Antibody Fv variants against FlgN from Flavonifractor plautii

The target was the FlgN protein of Flavonifractor plautii: MLTEQQLTSVLATERRIYAALSEVLELTGELSTSIQRGDSVSVQLFLQLRQEPINQLREYQTNLAQQCRILPAEDRKELEGLLSGQAPAASPAAHPLQEQLQRNRALWTRVVQADRAASGRLCGKDSFYDS

The starting Fv, numbered sequentially along each of VH and VL, was: VH: EVQLVQSGAEVKKPGSSVKVSCKASGGSFFGSLISWVRQAPGQGLEWMGVINVLFFFANYAQKFQGRVTITADESTSTAYMELSSLRSEDTAVYYCARVEGLDLRGSAVYWGQGTLVTVSS VL: NFMLTQPHSVSESPGKTVTISCTRSSGSIEDNPVQWYQQRPGSAPTTVIYENKKRMSGVPDRFSGSIDSSSNSASLTISGLKTEDEADYYCQSLIKSSLFMVFGGGTKLTVL

All structures and changes in binding described here were predicted rather than measured.

The first mutant, VH L54N with VH R105Y, was a large step backward from the starting design in predicted binding. VH Leu54 had rested against target Leu57 and Trp108, whereas asparagine kept only the tryptophan, and the Fv bound in a different orientation. VH Arg105 had grazed target Asp115 and Ser119; tyrosine made no lasting contact. A polar amide plausibly suited the hydrophobic patch poorly, although either mutation could have contributed.

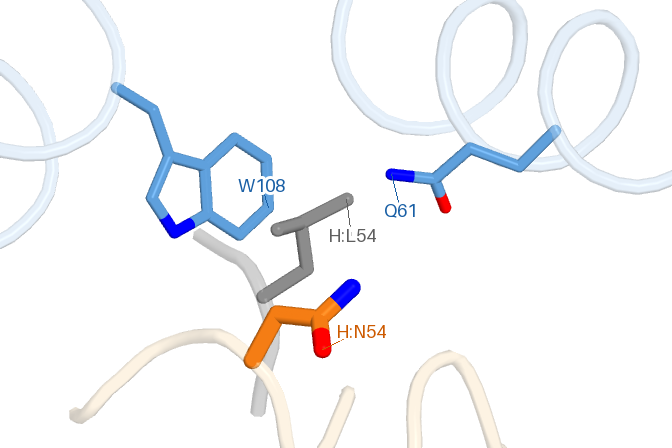
VH L54N near target Gln61 and Trp108, with the earlier binder superposed on the new pose (old side chain gray, new orange, target residues blue). In every panel, a dashed line is a polar contact in that particular model; a bond that most other predictions lack is treated as absent in the text.

With VH F30S, G31L and R105K, computed binding came out stronger than for the starting design, and this mutant became the incumbent. VH Gly31 had only brushed target Trp108, but leucine packed against target Ile54 and Leu57. VH Ser30 gave up the phenylalanine's packing on target Leu57, Arg58 and Gln61, while VH Lys105 remained peripheral. Elsewhere, hydrogen bonds formed to target Ser84 and Gln86, and one to target Arg50 disappeared. The new aliphatic contact may have outweighed the lost ring, but its effect was not isolated.

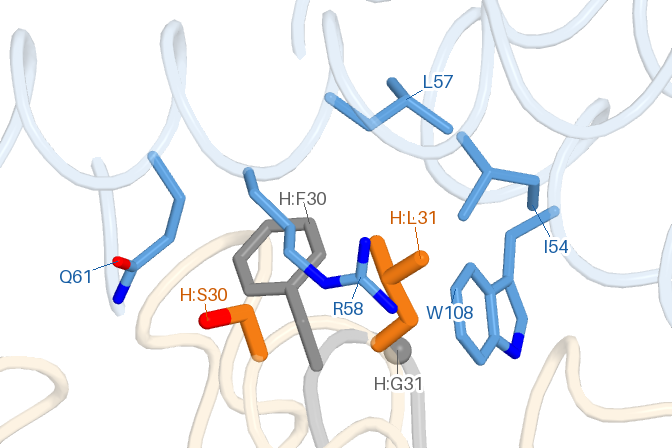
VH F30S and G31L beside target Ile54, Leu57, Arg58, Gln61 and Trp108.

VH L102E made the Fv a far poorer predicted binder than the incumbent. The leucine had lain against target Trp108, Val111 and Val112, and the mutant could not be placed reliably. Burying a carboxylate on this nonpolar surface, near target Asp115, was probably costly.

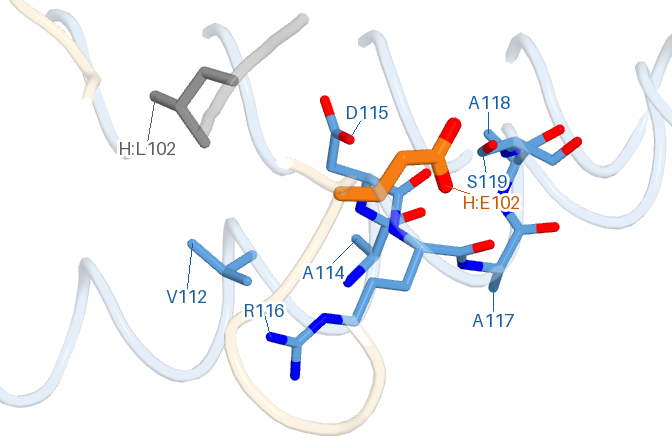
VH L102E overlaid on the earlier pose, with target Val112, Asp115 and Arg116.

Incorporating VH S32E, A58Y and L104Y was predicted to reduce affinity sharply. VH Ser32 had lightly touched target Trp108, and the VH Ala58 backbone had hydrogen-bonded to target Ser84 and Gln86. VH Leu104 had fitted against target Leu31, Arg50 and Asp115. No dependable binding mode emerged; the larger side chains may have crowded these sites, but none could be singled out.

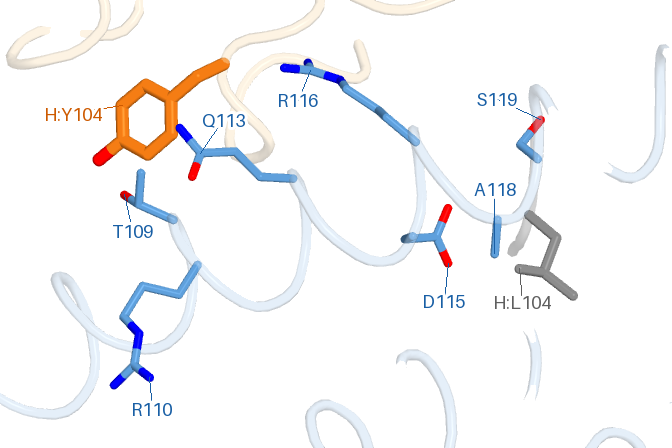
VH L104Y overlaid on the earlier pose, with target Asp115, Ala118 and Ser119.

In modelled binding, VH L102P was a major setback relative to the incumbent. The leucine's packing on target Trp108, Val111 and Val112 again gave way to an uncertain arrangement. Although nonpolar, proline has less reach and constrains the backbone, which may have distorted CDR-H3.

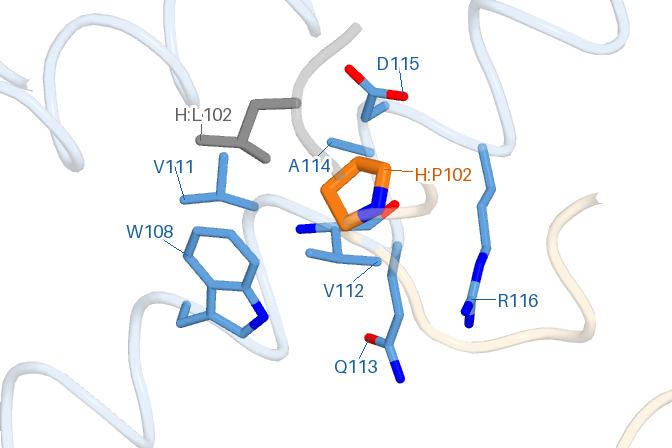
VH L102P overlaid on the earlier pose, with target Trp108, Val111 and Val112.

With VH L102W and S107D, predicted binding came out much weaker than for the incumbent. Tryptophan kept the leucine's partners and added target Ile54, Leu57 and Asp115, while aspartate replaced the serine's hydrogen bond to target Arg116 with a salt bridge. However, VH Leu31 lost target Ile54 and Leu57, and VH Leu54 lost target Trp108. The bulky indole seemed to gain its contacts at its neighbours' expense, though the aspartate could not be excluded as a cause.

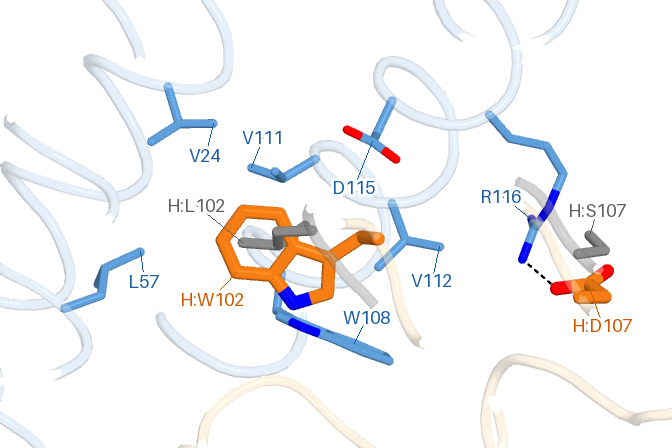
VH L102W and S107D among target Leu57, Trp108, Val112 and Arg116.

VH F55L made the Fv superior to the incumbent in predicted binding and was carried forward. Leucine retained the phenylalanine's contacts with target Asn104, Arg105 and Trp108, though not with target Leu21. VH Phe56 gained packing on target Leu83, and the VH Leu102 backbone recovered its hydrogen bond to target Arg50. A smaller hydrophobic side chain perhaps let the surrounding loops settle more closely.

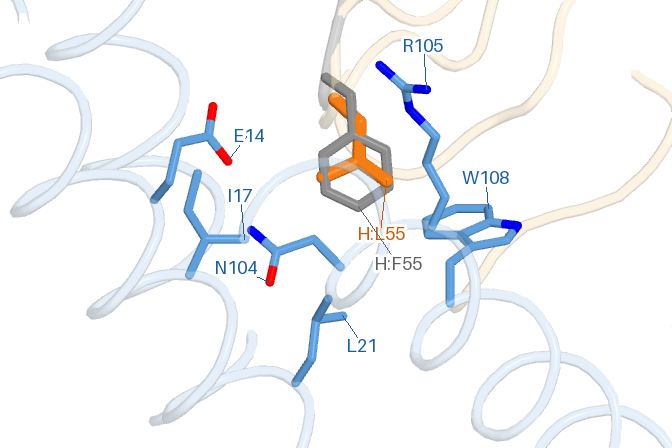
VH F55L with target Leu21, Asn104, Arg105 and Trp108.

Introducing VH N59Y lowered the expected affinity relative to the new incumbent. Asparagine had made glancing contact with target Gln86, whereas tyrosine found no stable partner, and VH Phe57 gained contact with target Ser84. These small differences did not clearly explain the loss.

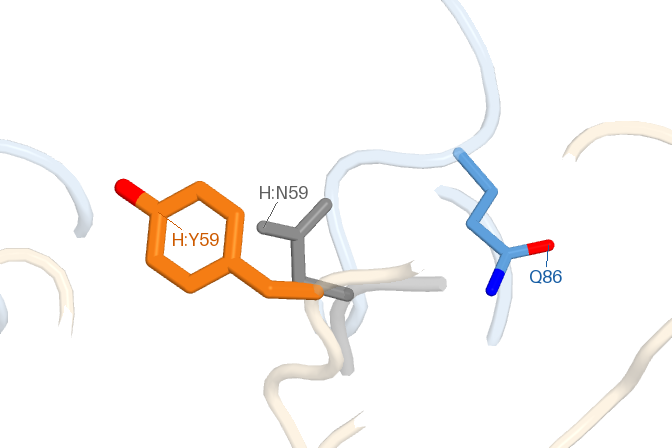
VH N59Y and target Gln86.

VH S28R with L104D was a large step down from the incumbent in computed binding. VH Ser28 had hydrogen-bonded to target Arg58; in a shifted complex, arginine paired with target Asp115 but lay near the similarly charged target Arg50. VH Asp104 merely skimmed target Gln113, having lost the leucine's packing on target Leu31, Arg50, Asp115 and Leu122 and its backbone hydrogen bonds to target Asp115 and Ser119. This partly hydrophobic, partly acidic site probably disfavoured a carboxylate.

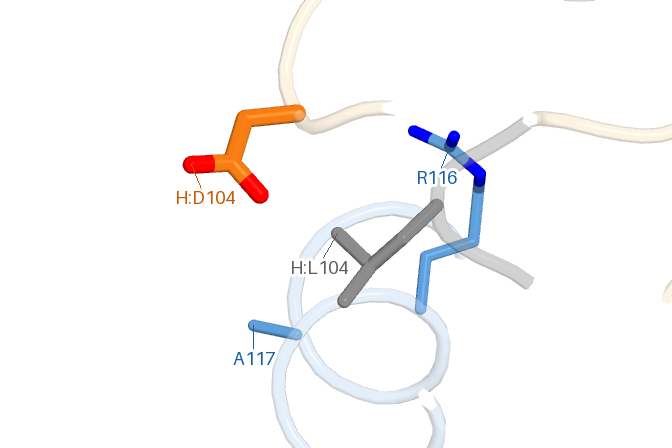
VH L104D near target Arg116 and Ala117, with the earlier binder superposed on the new pose.

With VH K105Y, modelled binding was weaker than for the incumbent. Both side chains only grazed target Asp115 and Ser119, so the contacts offered no explanation. A positive charge near the aspartate may have helped at a distance, which would also fit the first mutant.

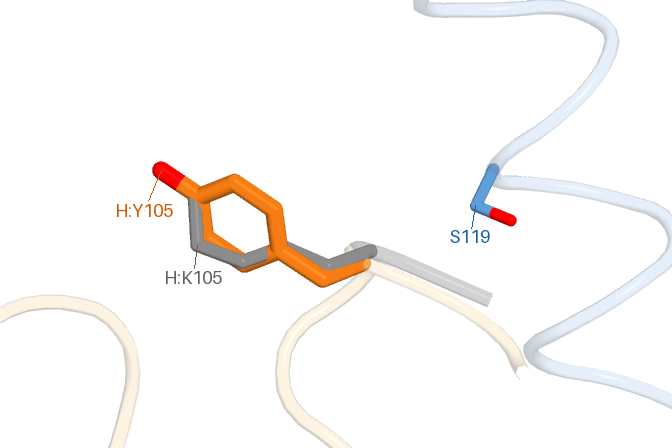
VH K105Y and target Ser119.

VH F57L with VL F100Y left the Fv on par with the incumbent in predicted binding, and neither was retained. VH Leu57 kept the phenylalanine's contact with target Arg105 but not Gly85, and neither aromatic residue at VL position 100 engaged the target consistently. Elsewhere, a hydrogen bond to target Ser119 appeared and one to target Arg50 was lost. The ring at VH position 57 appeared dispensable.

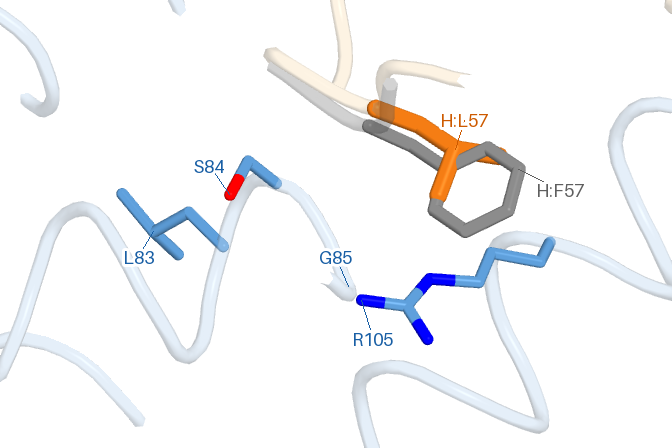
VH F57L with target Leu83, Ser84, Gly85 and Arg105.

Incorporating VH F57Q and E100I greatly reduced the computed affinity. The Fv shifted, and VH Gln57 exchanged packing on target Gly85 and Arg105 for marginal contact with target Glu14 and Leu83. VH Glu100 had lain against target Val112, whereas isoleucine met target Phe128. New salt bridges to target Arg58 and Arg116 evidently did not compensate, and either change in polarity could have unseated the loops.

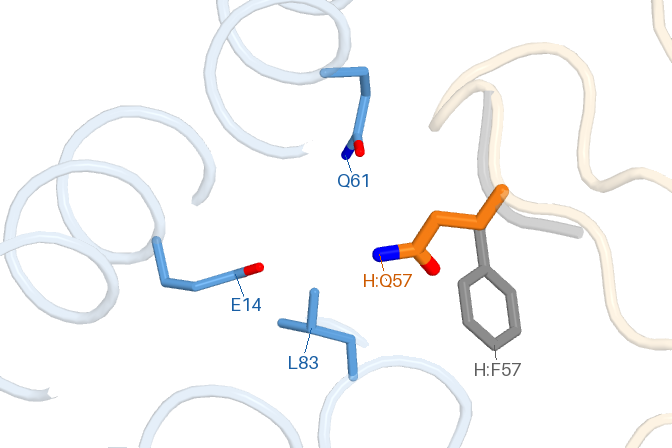
VH F57Q near target Glu14, Gln61 and Leu83, with the earlier binder superposed on the new pose.

In predicted binding, VH V53H with L104S fell far behind the incumbent. VH Val53 had made a backbone hydrogen bond to target Gln61, and VH Leu104 had packed against target residues including Leu31 and Leu122. The mutant had no well-defined placement. Serine was probably too small and polar to replace the leucine, although histidine might also have disturbed CDR-H2.

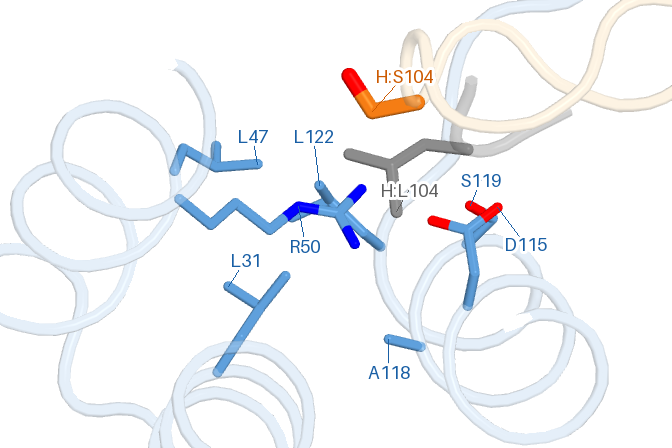
VH L104S with target Leu31, Arg50, Asp115 and Leu122.

With VL K54L, computed binding came out about equal to that of the incumbent, which was kept. Lysine had scarcely reached target Gly120, and leucine made no persistent contact, as suits a position on the rim. A new salt bridge between VL Glu51 and target Arg116 brought no evident benefit.

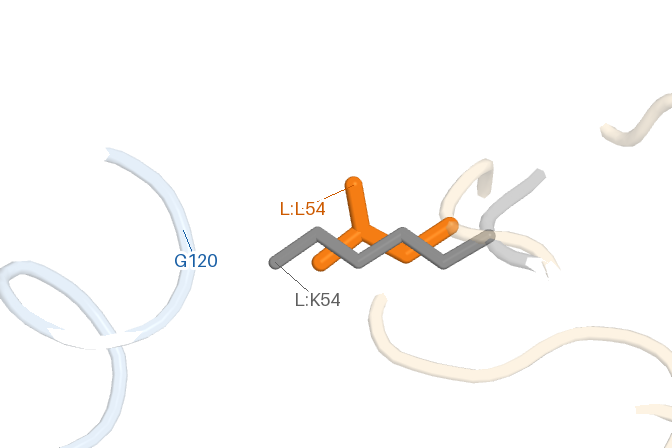
VL K54L and target Gly120.

VH S30F with VL K96L made the Fv a better predicted binder than the incumbent, and both were retained. VH Ser30 had only brushed target Arg58 and Gln61, whereas the restored phenylalanine covered target Ile54, Leu57 and Arg58, taking over the Leu57 contact from VH Leu31. VL Lys96 had grazed target Gln113; leucine packed against target Thr109 and Val112. Target Arg58 traded its hydrogen bond with VH Ser28 for a salt bridge with VH Glu74. Both mutations plausibly buried more nonpolar surface, and neither could be credited alone.

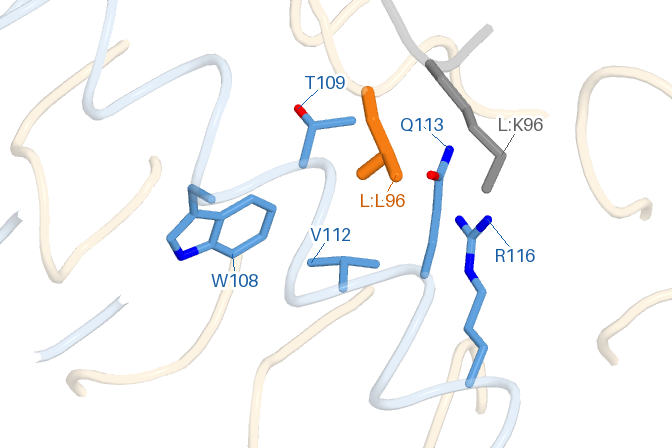
VL K96L with target Thr109, Val112 and Gln113.

This last mutant was the best overall and was predicted to bind far better than the starting design. It differed by VH G31L, F55L and R105K and VL K96L, giving the sequence: VH: EVQLVQSGAEVKKPGSSVKVSCKASGGSFFLSLISWVRQAPGQGLEWMGVINVLLFFANYAQKFQGRVTITADESTSTAYMELSSLRSEDTAVYYCARVEGLDLKGSAVYWGQGTLVTVSS VL: NFMLTQPHSVSESPGKTVTISCTRSSGSIEDNPVQWYQQRPGSAPTTVIYENKKRMSGVPDRFSGSIDSSSNSASLTISGLKTEDEADYYCQSLILSSLFMVFGGGTKLTVL

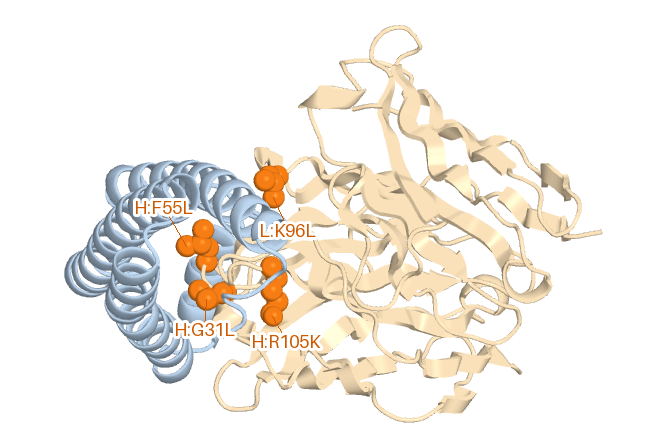
The final complex, with the target pale blue, the Fv pale orange and side chains differing from the start as orange spheres.

Overall, the predictions favoured hydrophobic side chains of fitting size along the FlgN helices. The clearest preferences were for leucine at VH position 102, against target Trp108, Val111 and Val112, and for leucine over phenylalanine at VH position 55. Evidence from combined mutations also supported VH Leu54 beside target Leu57, VH Leu104 beside target Leu31, VH Phe30 and Leu31 around target Ile54, and VL Leu96 against target Thr109 and Val112. Backbone hydrogen bonds from CDR-H2 and CDR-H3 framed this packing, and VH position 57 tolerated phenylalanine or leucine. The predictions disfavoured tyrosine in place of VH Asn59 or Lys105, and every mutant that replaced VH Leu54, Leu102 or Leu104, whether with a polar, acidic or bulky aromatic residue or with proline.